# Antibody substitutions against a stress-response A/B barrel protein

The target is a stress-response A/B barrel domain-containing protein from Pseudomonadota.

Target sequence: MMQHVVMFRRLPHVVADPAREAALVERMRGLDREIDFIRAWRVSANELDRPICWDYLLEATFDDAAAVARYLPHPAHQALIAELKTYFEWVACDYTR

Starting antibody Fv, numbered sequentially along each chain: VH: EVQLQESGAELMKPGASVKISCKATGYIKEYGGIEWIKQRPGHSLEWIGEIYLRSGVAYYNEKVKGKVTFTADASSNTAYMQLSSLTSEDSAVYYCARWEGGKVYWGQGTTLTVSS VL: DIELTQSPATLSVTPGDSVSLSCRASQSIGMVLHWYQQKSHESPRLLIKYATESISGIPSRFSGSGSGTDFTLSINSVETEDFGVYFCQQSKELPRTFGGGTKLDIK

Predicted complex (target, then binder):
């Protein structure tokens, strides 16, 4: 199965708004309810205040690379990305388990 | 099977408050929200807002600011919508809805009638 | 708020006809548009999600197309059970909004 792992961190010039961020994170956490070919989906907040740590971790499981390729352009994902880009940057790693 | 069960119909007087419930049962993933939608007779559907059951985070349509309050009980997968200072404009059917498994499930609707 | 304009307001057809229902958004919403059916005294039912995606349990005669601002729900060979009101909904931006509906009537 293909694992899709993404780390997010807040952009440096974004003014803090805890309520907005909480709501955006909840939208991210619920995305797999709208996209039914996602096999596993978990968003966790960073808990240790260290300079190397990023702010959030997404862990997702797909059947294969084709499922990831189907997910990336999906309108639900694209709509979420469009809002996330205002507040976060991210890096990703995809690997077979 | 996911089901959303709403509380029963309400007949209220102007100026009162009412609290409508929506209980989700069946296979429910841990995260996600319950949406609330209003439909007046002969009108289209109007999105009121949503609440996320685990966090209690809520969004409201600006049009209902000060009228509506959402609460949730995560342990029972139940969302609540309280309407205050009722007027005849609040008479409508109120639905709850939720995305689950790539579909949207709707409650049966709660009819609220506000009359003097 | 994003306004959705549905046309026609009412569409009268004979069972077996094929029809198209229009939904136009006041600004681009990409493909973040959903179609619902509501029969008299019933809750809405999701027919099509994200402009074009089919829903398990919905008859294959329902299909969606479009992106940006112009969207279409197509019903191939209307059946008597299809009569009711059809709503489009956008969830691209908050507040989420619905169109005014198209009533599908028997001719």

All structures and binding outcomes here are computed predictions, and none comes from an experiment.

## 1. Heavy G32N + W99F

This pair brings a large predicted loss against the starting design, our first template. In the template, heavy Gly32 in CDR-H1 grazes target Arg33, while heavy Trp99 in CDR-H3 lies against target Arg33 and Glu34 and makes a backbone hydrogen bond to that arginine. The variant cannot be placed reliably. Added bulk at 32, a smaller ring at 99, or both could be responsible.

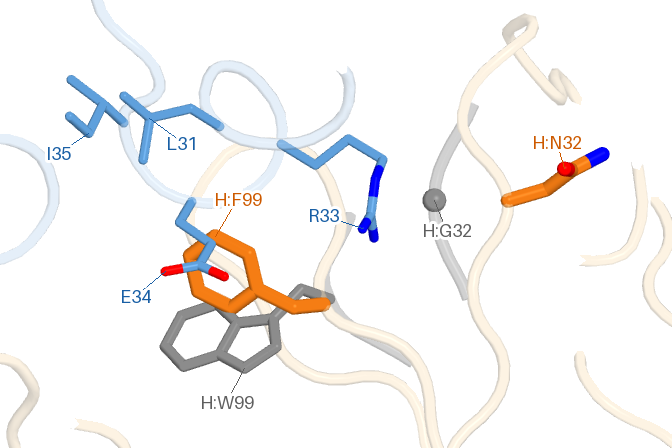
Heavy G32N + W99F is overlaid on the template's pose near target Arg33 and Glu34, with old side chains gray, new ones orange and target residues blue. These views use one predicted model apiece and draw its polar contacts as dashes; the text counts only contacts that most of the models share.

## 2. Heavy Y52F

The calculation favors this substitution, and the variant becomes the template. In CDR-H2, either ring rests against Glu26 on a target helix, so the contacts do not explain the gain. Phenylalanine lacks only the hydroxyl, which may have been costly to bury without a hydrogen-bond partner.

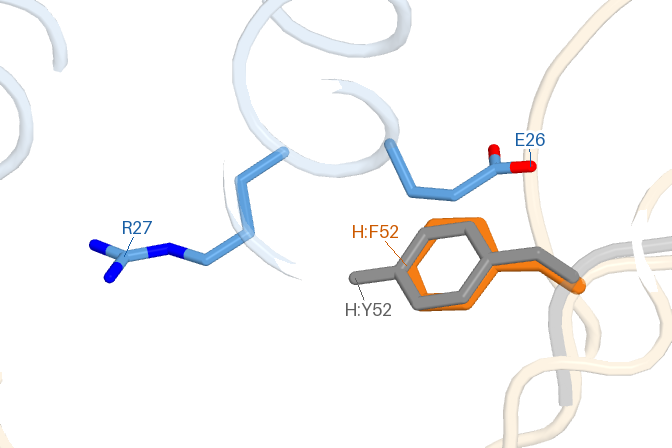
Heavy Y52F is shown beside target Glu26 and Arg27.

## 3. Heavy G32L

The result is a predicted loss, so the template stays. Glycine brushes target Arg33, but leucine finds no consistent partner. Heavy Tyr31 gains contact with target Gly30 and Arg33, while heavy Trp99 loses its backbone hydrogen bond to Arg33 and heavy Glu100 loses its packing there. The extra bulk seems to rearrange its neighbors without contributing a contact itself.

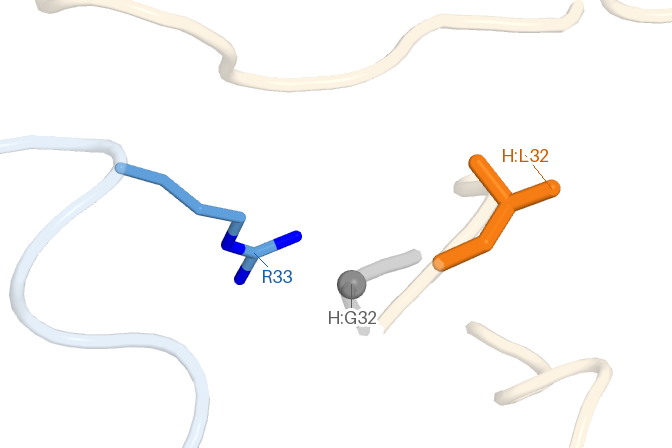
Heavy G32L appears with target Arg33.

## 4. Heavy R98Y

This variant is strongly disfavored by the calculation. Heavy Arg98 in CDR-H3 sits near target Arg33, and tyrosine would remove that pairing of positive charges, yet no dependable complex emerges. The arginine may support the loop's shape in a way that outweighs any repulsion.

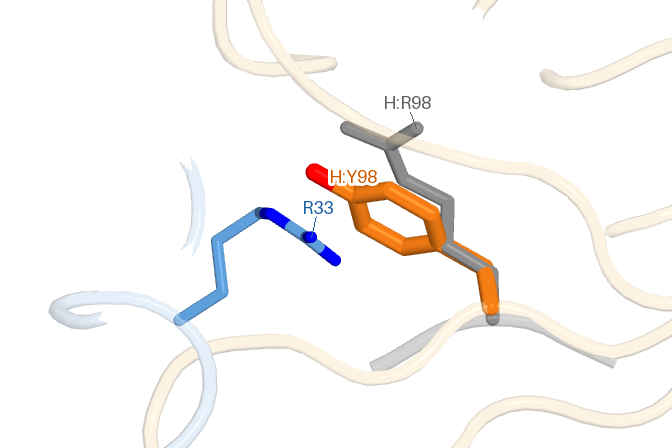
Heavy R98Y is superimposed on the template's pose near target Arg33.

## 5. Light Y50F

The prediction is essentially unchanged, and the template is kept. Light Tyr50 in CDR-L2 hydrogen-bonds to target Glu34 and lies against His74, Pro75 and Ala76. Phenylalanine touches the same residues without the bond. Light Lys49 also loses its bond to the Glu34 backbone, while light Val32 gains contact with Pro75. The ring appears to matter more than its hydroxyl.

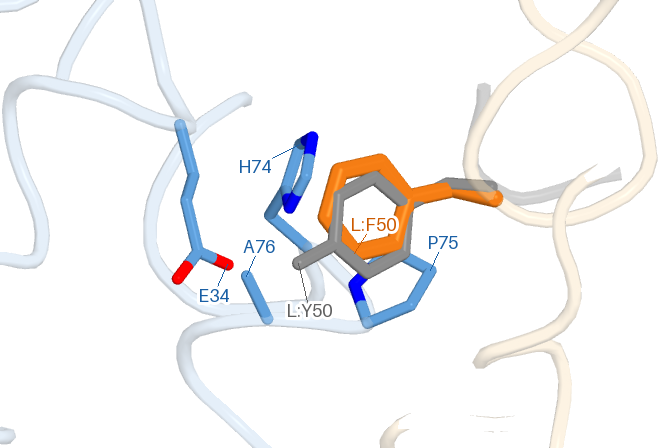
Light Y50F is shown with target Glu34, His74, Pro75 and Ala76.

## 6. Heavy W99I + G101S

A large predicted loss follows, leaving the binding mode uncertain. Isoleucine removes the broad ring that covers target Arg33 and Glu34. Serine adds a side chain where heavy Gly101 skims target Arg33 and Asp36, and may restrict the turn of CDR-H3. The two effects cannot be separated.

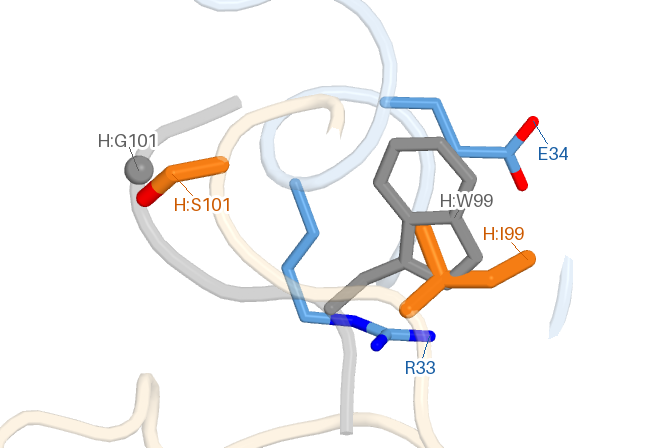
Heavy W99I + G101S is drawn near target Arg33 and Glu34.

## 7. Heavy F52Y + light Y50D

The calculation strongly disfavors this combination and finds no reliable placement. Heavy F52Y restores the starting ring beside target Glu26, which by itself costs less than this. Light Y50D removes the ring against target His74, Pro75 and Ala76 and would put a negative charge near Glu34, plausibly deepening the loss.

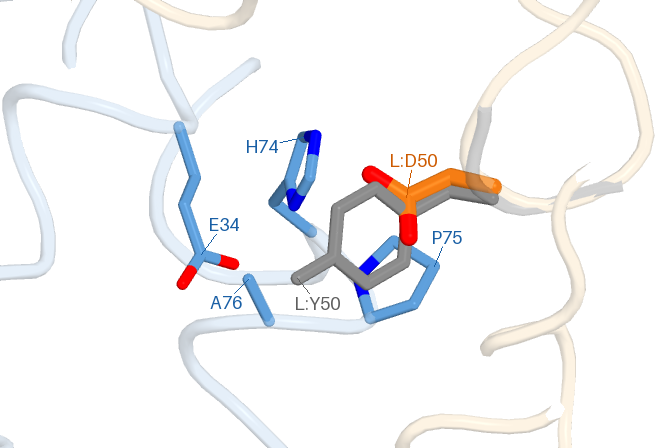
Light Y50D is overlaid on the template's pose with target Glu34, His74, Pro75 and Ala76.

## 8. Heavy E100M

Methionine gives a large predicted loss. Heavy Glu100 in CDR-H3 rests against target Arg33, whereas the variant has no trustworthy pose. Methionine is similarly long and flexible but uncharged, suggesting that the acid matters beside this arginine.

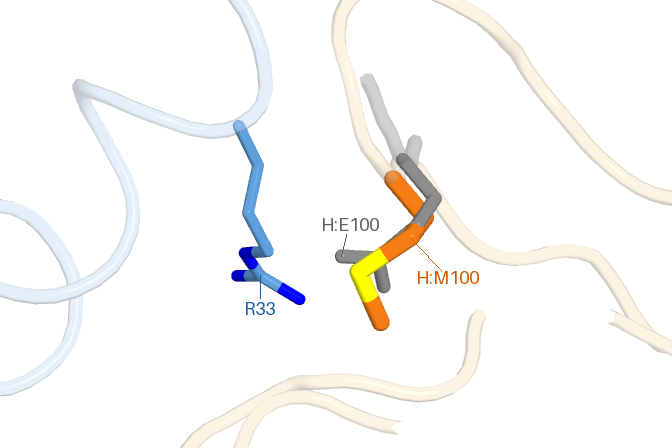
Heavy E100M is shown next to target Arg33.

## 9. Heavy E100Y

Tyrosine is also strongly disfavored by the calculation. An aromatic ring can stack with arginine, but here it replaces glutamate's contact with target Arg33 and yields no settled complex. Lost charge is again a plausible cause, perhaps compounded by bulk.

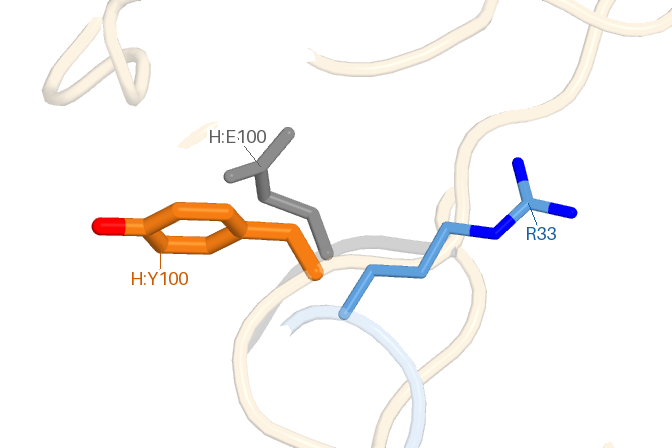
Heavy E100Y appears beside target Arg33.

## 10. Heavy K29N + light K49H

Together these produce a large predicted loss and an unresolved pose. In the template, heavy Lys29 in CDR-H1 forms a salt bridge with target Asp32 and touches Arg33. Framework residue light Lys49 pairs with target Asp36 and hydrogen-bonds to the Glu34 backbone. Both replacements are shorter and largely neutral, so either could weaken the charge pairing.

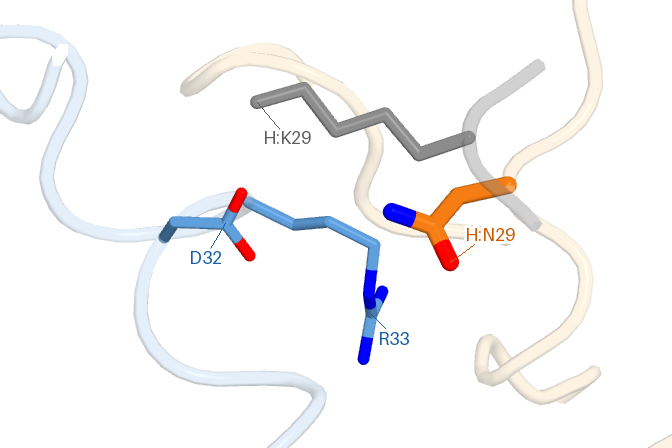
Heavy K29N is superimposed on the template's pose near target Asp32 and Arg33.

## 11. Heavy S55R + K103Y

This pair is heavily disfavored by the calculation. Heavy Ser55 in CDR-H2 hydrogen-bonds to target Glu26; arginine makes a salt bridge instead, but also approaches the positive target Arg29. In CDR-H3, tyrosine gives up heavy Lys103's marginal contact with target Arg33.

Heavy Phe52 and Tyr59 gain contacts, but heavy Trp99 loses its packing against Arg33 and light Lys49 loses its bond to target Glu34. A new salt bridge may not repay such a shift, though neither substitution can be blamed alone.

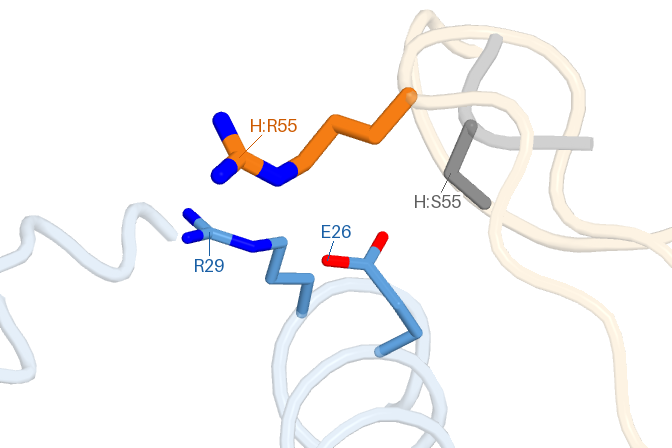
Heavy S55R is shown with target Glu26 and Arg29.

## 12. Heavy Y59N

Asparagine yields a predicted gain, and this variant becomes the template. Heavy Tyr59 in CDR-H2 leans on target Ala23, which the smaller asparagine only just reaches. Reduced contact does not itself explain the gain, but a compact polar residue may fit this edge more easily.

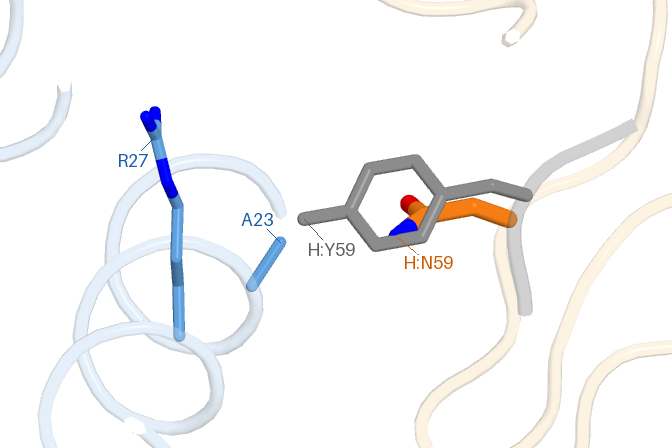
Heavy Y59N is drawn near target Ala23 and Arg27.

## 13. Heavy E100P

The outcome is a large predicted loss, with no credible placement. Proline removes the glutamate lying against target Arg33 and constrains the CDR-H3 backbone. Missing negative charge is the feature it shares with methionine and tyrosine here.

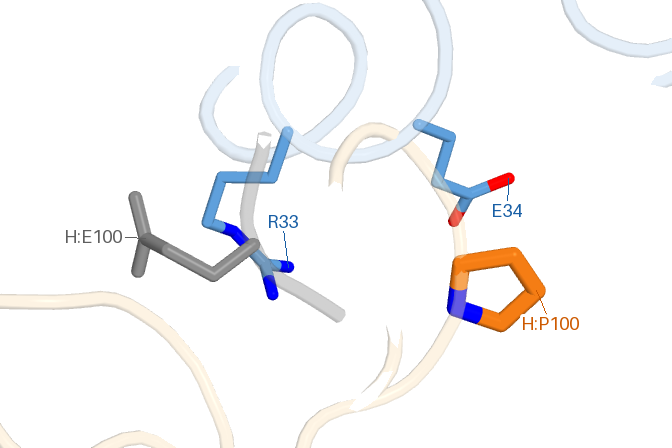
Heavy E100P is overlaid on the template's pose beside target Arg33 and Glu34.

## 14. Heavy Y31Q + W99R

The calculation strongly disfavors these substitutions and cannot position the variant with confidence. Glutamine removes the heavy Tyr31 ring from target Arg29. Arginine replaces heavy Trp99, which contacts target Arg33 and Glu34, with a positive charge that could repel Arg33. Either change might drive the loss.

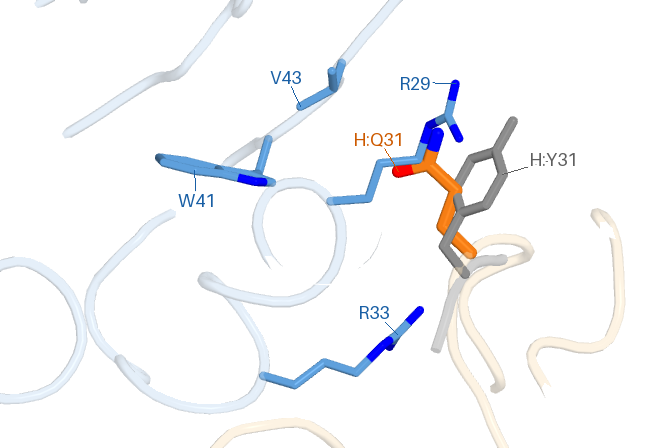
Heavy Y31Q is shown with target Arg29, Arg33, Trp41 and Val43.

## 15. Heavy V104K

Predicted binding holds about level, so the template remains. Neither residue at this CDR-H3 position consistently reaches the target. Around target Arg33, heavy Glu100 gains a salt bridge, heavy Trp99 loses its backbone hydrogen bond, and the positive heavy Lys29 comes close. These indirect changes may cancel.

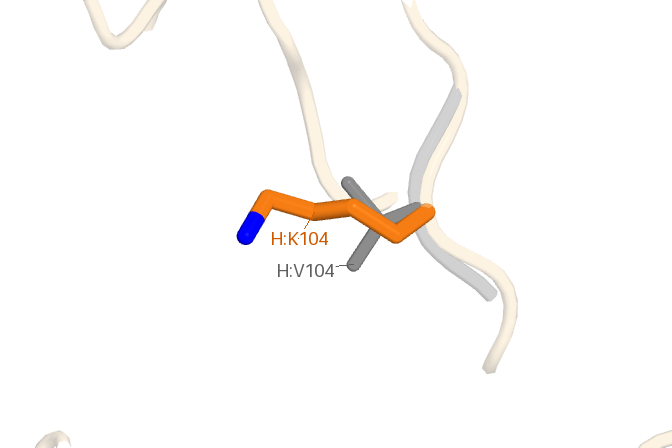
Heavy V104K is shown with no target residue near enough to draw.

## 16. Light M31K

The calculation is indifferent to this substitution, which is not carried forward. Methionine and lysine in CDR-L1 both lie against target Pro75. Lysine's long hydrocarbon stem can probably supply the same contact.

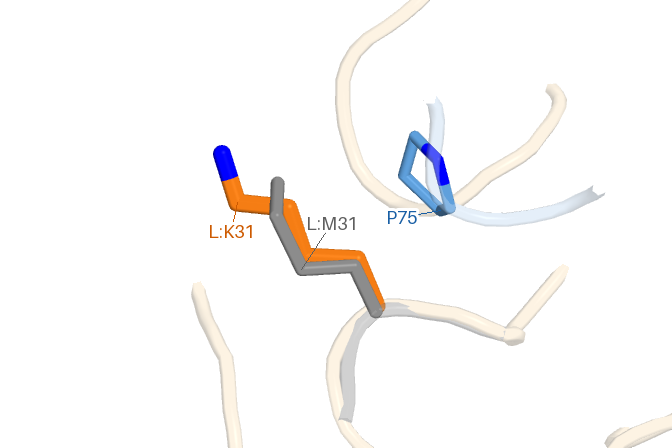
Light M31K appears beside target Pro75.

## 17. Heavy Y31F + G32L

This pair gives a predicted gain and becomes the template. Heavy Phe31 gives up tyrosine's contact with target Arg29, while heavy Leu32 now nestles against Arg29 and Arg33, the latter only grazed by glycine. Target Arg33 gains a backbone hydrogen bond with heavy Glu30 and a salt bridge with heavy Glu100, though it loses the bond with heavy Trp99 and has heavy Lys29's like charge nearby.

G32L alone was disfavored in variant 3, so its effect appears to depend on context. Phe31 may let leucine settle in, but Y31F is never tested alone, and this template also carries heavy Y59N.

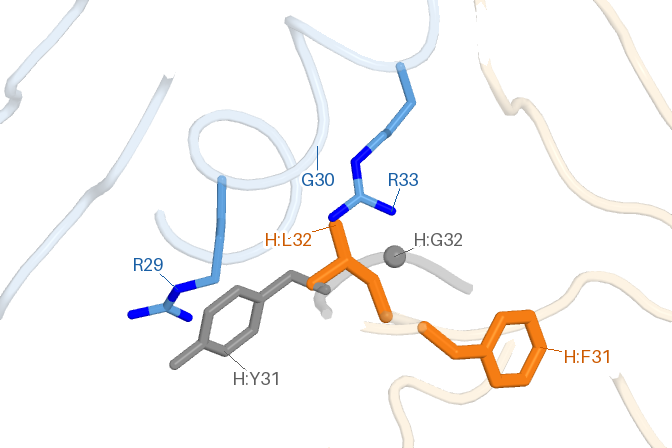
Heavy Y31F + G32L is shown with target Arg29, Gly30 and Arg33.

## 18. Heavy E30A

Alanine causes a large predicted loss with no reliable pose, and is not kept. Heavy Glu30 in CDR-H1 bonds to target Arg33 through backbone, which alanine could in principle preserve, so the contact does not explain the result. The acid may help shape the loop or offset nearby positive charge.

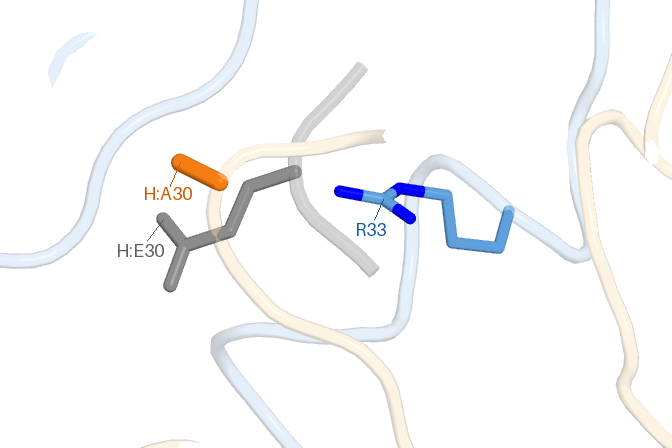
Heavy E30A is superimposed on the template's pose near target Arg33.

## What the predictions favor against this target

The best design is variant 17, carrying heavy Y31F + G32L + Y52F + Y59N. It shows a large predicted gain over the start and a confidently modelled interface.

Final sequence: VH: EVQLQESGAELMKPGASVKISCKATGYIKEFLGIEWIKQRPGHSLEWIGEIFLRSGVANYNEKVKGKVTFTADASSNTAYMQLSSLTSEDSAVYYCARWEGGKVYWGQGTTLTVSS VL: DIELTQSPATLSVTPGDSVSLSCRASQSIGMVLHWYQQKSHESPRLLIKYATESISGIPSRFSGSGSGTDFTLSINSVETEDFGVYFCQQSKELPRTFGGGTKLDIK

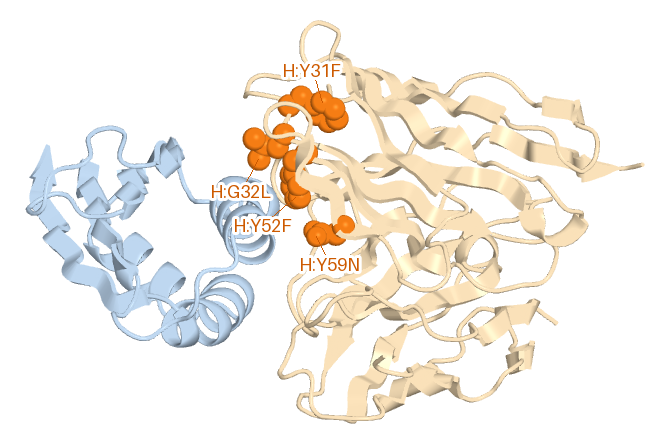
The final complex shows the target in pale blue, the binder in pale orange and side chains that differ from the start as orange spheres.

Target Arg33 is the center of the modelled interface. The predictions favor surrounding it with acids at heavy 30 and 100 and keeping heavy Arg98 despite its like charge. Leucine at heavy 32 is favored in the design that also has heavy Phe31 and Asn59. Heavy Gly101 and Gly102 bond to the Arg33 backbone, and heavy Trp99 covers Arg33 and Glu34. Keeping Trp99 and the acid-facing heavy Lys29 and light Lys49 looks prudent, although each was replaced only in combination.

Along target Ala23 and Glu26, the calculation prefers phenylalanine at heavy 52 and the compact asparagine at heavy 59, with heavy Ser55 supplying a hydrogen bond. Target His74, Pro75 and Ala76 appear to suit an aromatic ring at light 50, with or without a hydroxyl, while light 31 accepts methionine or lysine.

The predictions argue against removing the acids around target Arg33 or remodelling heavy 98 to 101. More tentatively, they discourage an acid at light 50 beside target Glu34 and a long positive side chain at heavy 55 beside target Arg29.